The starting design was a nanobody that sat with its CDR loops and part of its framework against helices and adjoining loops of FlgB, a flagellar basal body rod protein from Planctomycetota. All structures and outcomes described here were computed, and none was tested experimentally. Residues are numbered sequentially along each chain, without an antibody numbering scheme.

Target: MTGLFSQINVLGNALSGSQQNHSVLSQNIANVNTPGYKTQQMDFKELINQLESRAAQQGRVDEVSVQEVEGLAERVDGNNVDLEREVSQLKKNALAAQAYSHLMASRLETMRRAISG

Starting design: QVKLEESGGGSVQAGGSLRLSCAASGHTISSALVGWFRQVPGKEREGVARILGELGYIWYADSVRDRFTISQDNAKNTVYLQMNSLKLEDTAIYYCTLQPTKRTPELGGRPVWGQGTQVTVSS

Structure prediction before any mutation:
């Protein structure tokens, strides 16, 4: 029972992280035509640390900071958004969010059965 | 050739509504990032709303969130911008743009822009 609560909390935090990631990717895509704009990403080291923390297992997390993506080619206007890359990342993020949501539903059903039984 | 035909602009009193239309030909709107930019003379263009239908992606600038709604009709290959509760600061030339998500021989990944339609909000 206690392990199920921890698993549900971790999955919920992962889903929350994917929602923040969606917002970051969404902003990059919106700015594909904005002069000087630099593509942003979540700090994945910080995200992983947050998801593994004791606070995350107990349902507490902070927002993860945002940083520029390194190594992208700049256009003459200084913009470095690669739309194909960002769309691919958005698709991957949507699939991850769907997986977290599905696993969470499975864990909640397991908990429901344990209580009923 | 990819072409964008804008319509629906005009003059309206503050608090009023307008609906802009952007009909595309030469490219399917559902597989492209389509949206609206606006420009006040002497200022840079700013993004207003974007849609990529095949992903369910929709984005709004903070200044128009909850007042403007972007949508699309795939059968008519047309994107709409419903503008409600219009304010004086919404006065601008509104441009439709289409950005393919993959490079094409005709565009090479470059956006297509409409001619612009004037929206004027008066008190």
């Amino acid at each position: 029972m206690t392990g199920l609560f921890s698993q549900i909390n971790v999955l919920g935090n992962a889903l929350s992280g994917s929602q923040q990631n969606h917002s970051v990717l969404s902003q990059n895509i919106a700015n594909v035509n904005t002069p000087g704009y630099k593509t942003q990403q979540m700090d994945f080291k910080e995200l992983i640390n947050q998801l593994e923390s004791r606070a995350a297992q107990q349902g507490r997390v902070d927002e993860v900071s945002v940083q520029e993506v390194e190594g992208l080619a700049e256009r003459v206007d200084g913009n470095n958004v690669d739309l194909e890359r960002e769309v691919s990342q958005l698709k991957k993020n949507a699939l991850a969010a769907q997986a977290y949501s599905h696993l969470m539903a499975s864990r909640l059903e397991t908990m429901r059965r344990a209580i009923s039984g | 050739q990819v072409k964008l035909e804008e319509s629906g602009g005009g003059s309206v009193q503050a608090g009023g509504s307008l609906r802009l239309s952007c009909a595309a030909s030469g490219h399917t709107i559902s597989s492209a990032l389509v949206g609206w930019f606006r420009q006040v003379p002497g200022k840079e263009r700013e993004g207003v709303a974007r849609i990529l239908g095949e992903l369910g992606y929709i984005w709004y600038a903070d200044s128009v969130r909850d007042r403007f709604t972007i949508s699309q009709d795939n059968a008519k290959n047309t994107v709409y911008l419903q503008m409600n509760s219009l304010k004086l600061e919404d006065t601008a030339i509104y441009y439709c743009t289409l950005q393919p998500t993959k490079r094409t021989p005709e565009l090479g990944g470059r956006p297509v822009w409409g001619q612009g339609t004037q929206v004027t909000v008066s008190s």

The binder's CDR2 lay across target Ser26, Ile29 and Ala30 and reached Val87, Leu90 and Lys91. In CDR3, Gln99 contacted target Asn33 and Leu83, and Lys102 formed a salt bridge with target Glu84. Framework residues Phe37 and Trp113 rested on target Asn33.

The first mutation, Leu55Met, replaced a CDR2 leucine that lay against target Val87 and Lys91. Binding was predicted to be better than that of the starting design. Met55 kept those contacts and added target Leu90, while binder Thr101 met target Leu83. The longer, flexible side chain probably reached further along this nonpolar helix face. The variant became the running best.

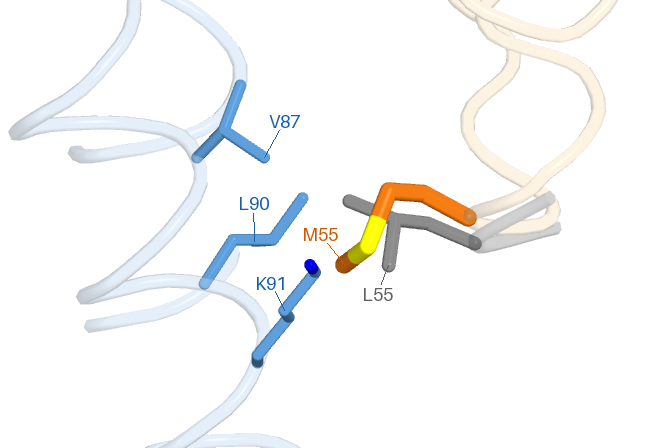
Leu55Met beside target Val87, Leu90 and Lys91, with the old side chain in gray, the new one in orange and target residues in blue. Throughout, dashed lines are the polar contacts of just the one model drawn; a bond that most other predictions lack is treated as absent in the text.

Gln99Leu removed a CDR3 amide that hydrogen-bonded to target Asn33. Modelled with the target, the variant seemed a far weaker binder than the running best. It had no reliable placement and was dropped. Leucine cannot supply that hydrogen bond, which may have mattered in this background.

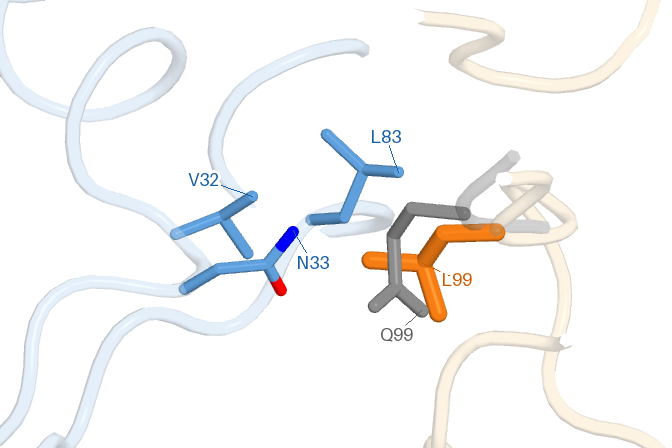
Gln99Leu with target Val32, Asn33 and Leu83.

Leu33Tyr altered a CDR1 residue that touched target Ile29 and Leu83. With tyrosine there, expected affinity was much lower, and Leu33 was retained. The complex could not be modelled with confidence, possibly because the larger, polar-tipped ring did not fit between these aliphatic side chains.

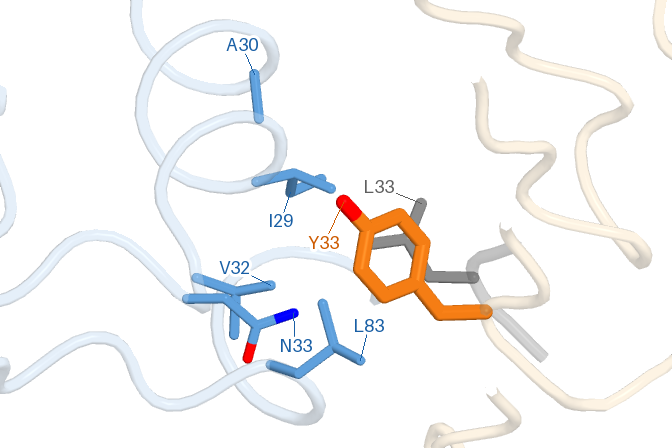
Leu33Tyr with target Ile29, Ala30, Val32, Asn33 and Leu83.

Arg50Lys, Tyr57Leu and Arg110Tyr were introduced together. In CDR2, Arg50 had hydrogen-bonded to target Asn33 and the Ala30 backbone, while Tyr57 had bonded to the backbone at target Ser26 and Ala30 and packed against Ser26, Ile29 and Leu90. Arg110, in CDR3, had no persistent contact. Predicted binding was better than that of the running best, and all three were carried forward.

Lys50 kept the Ala30 bond, Leu57 only grazed target His22, Ser26 and Leu90, and Tyr110 made no lasting contact. Elsewhere, binder Glu54 gained a salt bridge with target Lys91, and binder Arg103 a backbone hydrogen bond to target Glu84. Binder Thr101 moved from target Leu83 to Val87, which binder Leu52 and Met55 released. Smaller CDR2 side chains may have let the loops resettle, but no single mutation could be credited.

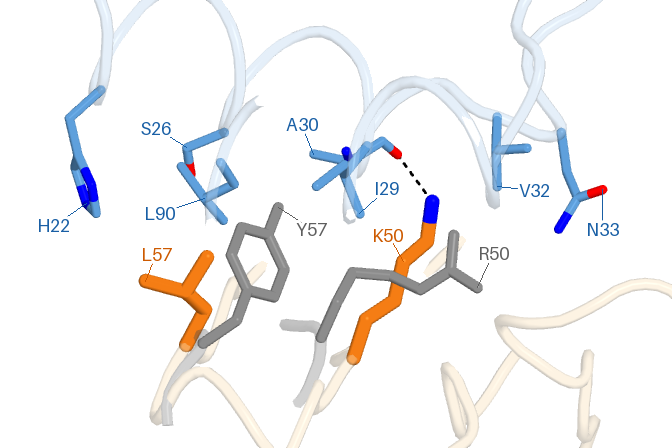
Tyr57Leu and Arg50Lys with target His22, Ser26, Ile29, Ala30, Asn33 and Leu90.

Leu57Pro replaced the leucine that brushed target His22, Ser26 and Leu90. The modelled variant appeared to be a weaker binder and was set aside. Pro57 packed against Ser26 and Leu90, and binder Leu52 regained target Val87, but Met55 lost target Leu90 and Lys91. Proline's constrained backbone may have displaced the neighbouring part of CDR2.

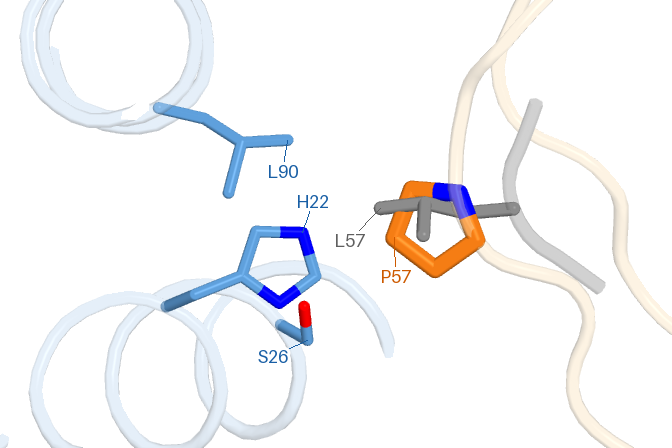
Leu57Pro with target His22, Ser26 and Leu90.

Thr101Asp changed the CDR3 residue resting on target Val87. Once aspartate was in the sequence, predicted affinity fell sharply, so threonine stayed. No dependable binding mode emerged. A carboxylate was probably ill suited to a nonpolar patch bordered by the target's acidic Asp82 and Glu84.

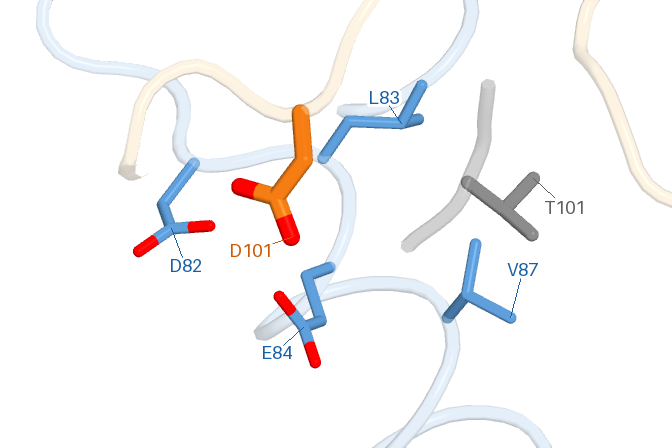
Thr101Asp, laid onto the earlier design's pose, with target Asp82, Leu83, Glu84 and Val87.

Glu54Ile, Leu57Phe and Thr101Lys together replaced the salt-bridge partner of target Lys91, the light contact near target Ser26 and the residue on target Val87. Binding was computed to be far worse than that of the running best, and none was kept. The binder's position was uncertain. The loss of an ion pair, added bulk or a charge on a nonpolar surface could each have contributed.

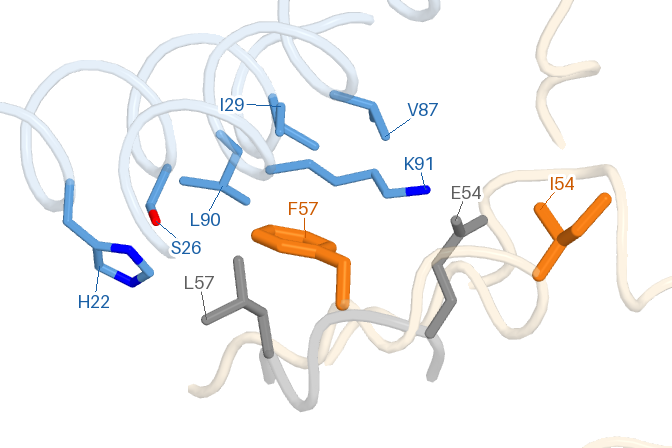
Leu57Phe and Glu54Ile with target His22, Ser26, Ile29, Val87, Leu90 and Lys91.

Thr101Leu put a larger, nonpolar side chain in place of the threonine on target Val87. In the model, this variant seemed a much weaker binder, and it was discarded. Leu101 touched target Leu83 and Val87 and formed a backbone hydrogen bond with Glu84, but binder Arg103 lost its own backbone bond to that residue. The extra packing evidently did not compensate, suggesting that this site favored threonine's compact shape and that hydrophobicity alone was insufficient.

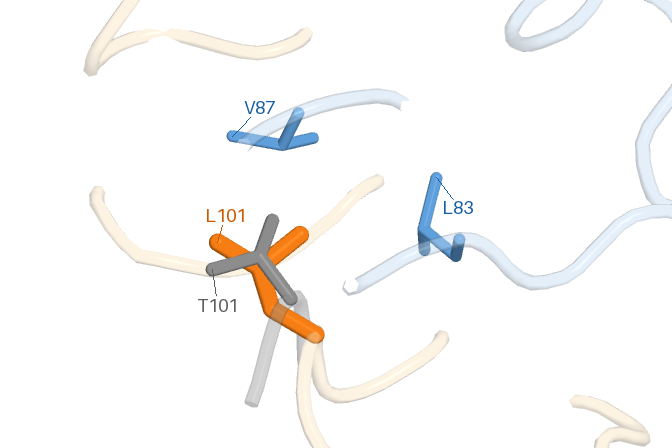
Thr101Leu with target Leu83 and Val87.

Glu54Val, Thr101Arg and Arg103Tyr changed the residues that contacted target Lys91, Val87 and Glu84, respectively. With these in place, affinity was expected to be far lower, and the running best stood. The model gave no trustworthy arrangement. The effects could not be separated, although a poor fit for arginine would agree with the other replacements of Thr101.

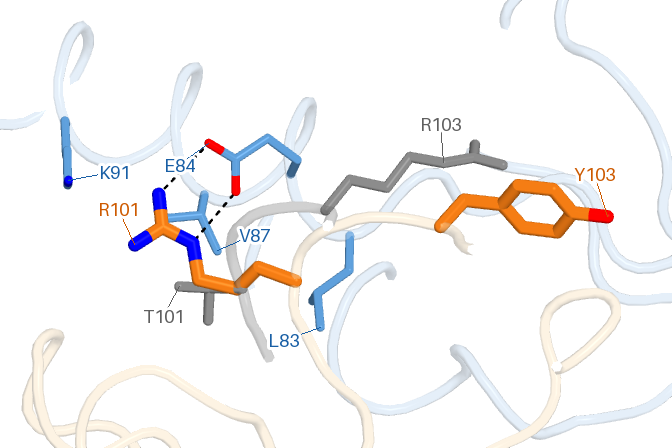
Thr101Arg and Arg103Tyr with target Leu83, Glu84, Val87 and Lys91.

Leu57Tyr restored the original residue where leucine skimmed target His22, Ser26 and Leu90. Predicted binding was far worse than that of the running best, and leucine was kept. Tyr57 hydrogen-bonded to the target's Ser26 backbone and packed against Ser26 and Ile29. However, binder Thr101 slipped from target Val87 to Leu83, and Arg103 lost its backbone bond to target Glu84. Closer contact in CDR2 may have come at the expense of CDR3.

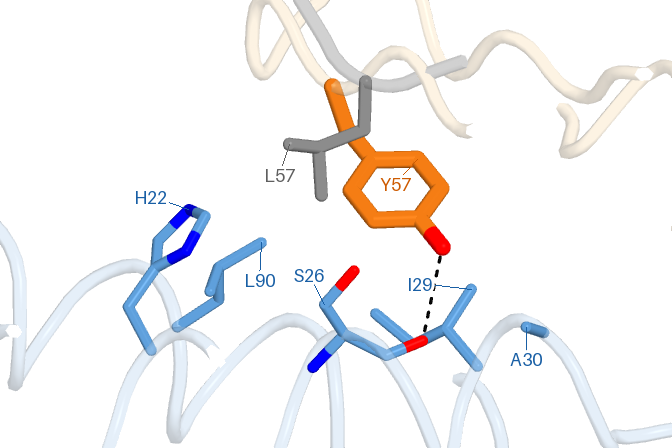
Leu57Tyr with target His22, Ser26, Ile29, Ala30 and Leu90.

Leu57Val shortened the same lightly engaged side chain. The variant, modelled in the complex, was seemingly a weaker binder and was not adopted. Val57 lay against target Ser26 and Ile29, and binder Lys50 against target Ala30, but the backbone bond from Arg103 to target Glu84 again disappeared. Firmer packing at position 57 thus appeared to cost contacts elsewhere, even with a small residue.

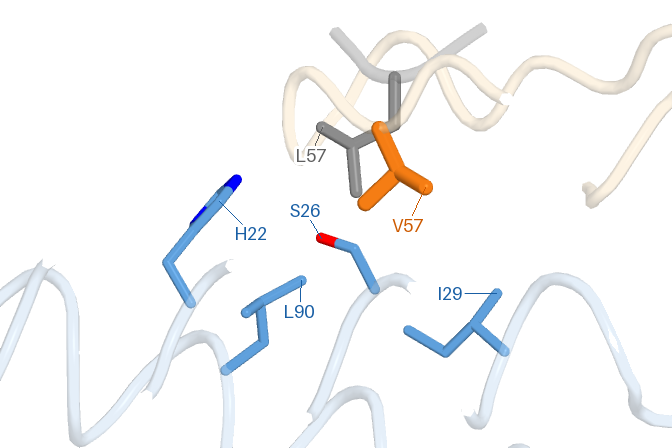
Leu57Val with target His22, Ser26, Ile29 and Leu90.

Val34Met and Gln99Leu were made together. Val34, in CDR1, had no regular target contact, and Gln99 by now packed against target Leu83 without bonding to Asn33. With both in the sequence, predicted affinity was higher, and this variant became the running best.

Met34 stayed clear of the target, whereas Leu99 touched target Val32 and Leu83. Binder Phe37 regained target Asn33, and Thr101 added Leu83 packing and a backbone-to-backbone hydrogen bond with target Glu84. Unlike in the earlier Gln99Leu variant, there was no Asn33 bond to lose, which may have let leucine exploit its nonpolar neighbours. Met34 could also have helped from within the fold, and the two effects were not isolated.

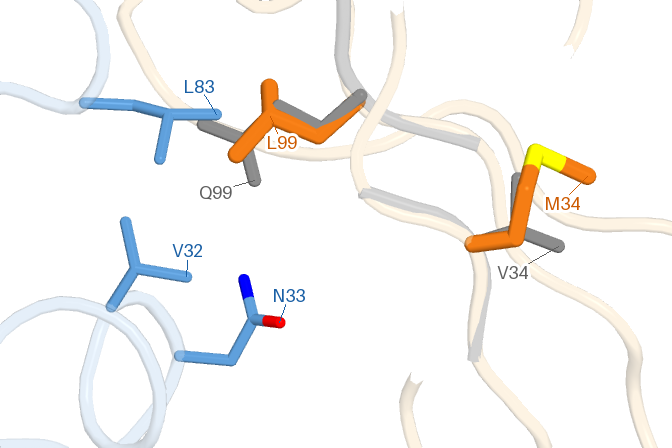
Gln99Leu and Val34Met with target Val32, Asn33 and Leu83.

Leu57Tyr was then tested in this background, where leucine still only grazed target His22, Ser26 and Leu90. Computed binding was far worse than that of the running best, which remained unchanged. Tyr57 bonded to the backbone at target Ser26 and Ala30 and packed against Ser26 and Ile29, while binder Trp59 lost its hydrogen bonds and packing with Ser26. The two aromatic residues probably competed for the same stretch of helix.

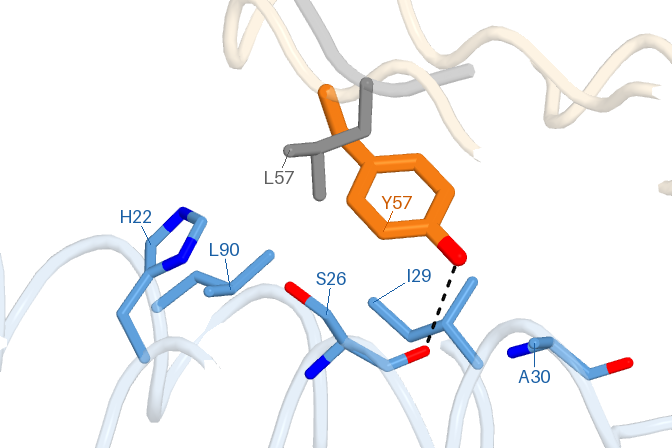
Leu57Tyr in the Met34 and Leu99 background, with target His22, Ser26, Ile29, Ala30 and Leu90.

Arg103Thr removed a CDR3 arginine that now formed salt bridges with target Asp82 and Glu84, besides packing and a backbone bond with Glu84. The modelled variant seemed a much weaker binder and was dropped. Thr103 still hydrogen-bonded to Glu84, but the binder shifted. Its Phe37 left target Asn33, Tyr110 left target Asp77, and Thr101 lost its backbone bond to Glu84. A short, neutral side chain apparently could not anchor the loop to this acidic pair.

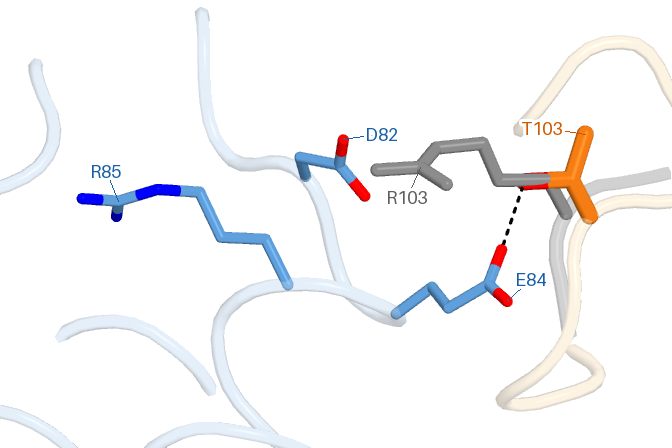
Arg103Thr with target Asp82, Glu84 and Arg85.

Pro100Phe, Lys102Gly and Arg103Gly all fell in CDR3. Pro100 and Lys102 had made only glancing contact with target Leu83 and Glu84, respectively, while Arg103 held target Asp82 and Glu84. After these mutations, expected affinity was far lower, and none was retained. No convincing complex was obtained. Losing Arg103 was a plausible cause, though removing proline and adding glycines may also have loosened the loop.

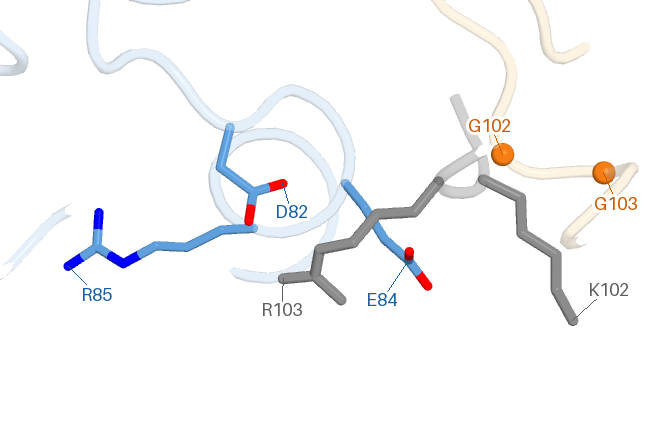
Arg103Gly and Lys102Gly, laid onto the earlier design's pose, with target Asp82, Glu84 and Arg85.

Met55Trp, Trp59Leu and Gly109Glu spanned CDR2 and CDR3. Met55 had rested on target Leu90 and Lys91, and Gly109 had just reached target Arg75. Trp59 had hydrogen-bonded to target Ser26 and covered Ser26, Ile29 and Ala30. Binding was predicted to be far worse than that of the running best, and the mutations were discarded. The binder could not be placed reliably. Leucine lacks tryptophan's broad ring and hydrogen-bond donor, but crowding at position 55 or lost flexibility at 109 could also have been responsible.

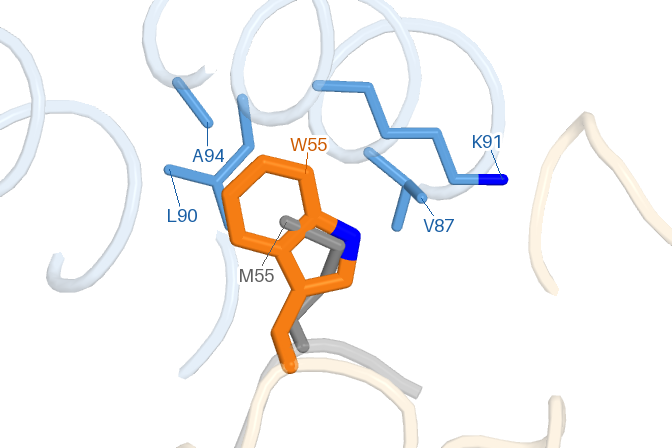
Met55Trp, laid onto the earlier design's pose, with target Val87, Leu90, Lys91 and Ala94.

The best design overall carried Val34Met, Arg50Lys, Leu55Met, Tyr57Leu, Gln99Leu and Arg110Tyr. It was predicted to bind far better than the starting design, with moderate confidence in the modelled interface.

Final design: QVKLEESGGGSVQAGGSLRLSCAASGHTISSALMGWFRQVPGKEREGVAKILGEMGLIWYADSVRDRFTISQDNAKNTVYLQMNSLKLEDTAIYYCTLLPTKRTPELGGYPVWGQGTQVTVSS

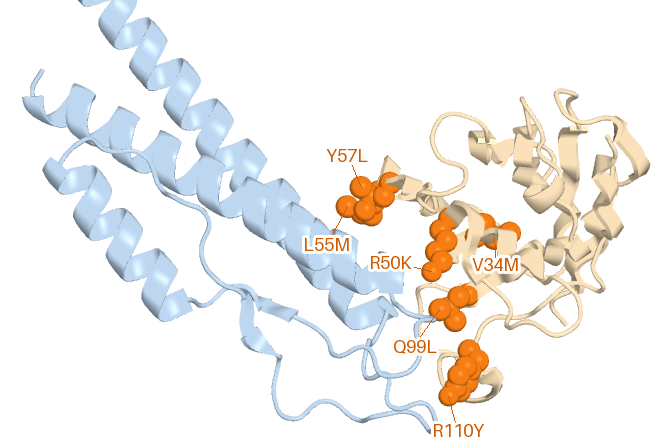
The whole final complex, with the target in pale blue, the binder in pale orange and side chains that differ from the start as orange spheres.

Against this target, the predictions favored nonpolar packing flanked by complementary charges. The packing came from binder Leu33 on target Ile29, flexible Met55 on Leu90 and Lys91, compact Thr101 on Leu83 and Val87, and Leu99 on Val32 and Leu83, the last favored only alongside Met34 and the earlier mutations. The clearest charge preference was for a long, basic residue at binder position 103, facing target Asp82 and Glu84. Binder Glu54 paired with target Lys91, Trp59 covered Ser26, Ile29 and Ala30, and Lys50 bonded to the Ala30 backbone, although none of these was varied alone.

The predictions disfavored tyrosine at binder position 33, charge or added bulk at 101, and loss of the arginine at 103. At position 57 they preferred a lightly touching leucine to proline, valine or tyrosine, each of which gained local contact while the interface lost contacts elsewhere.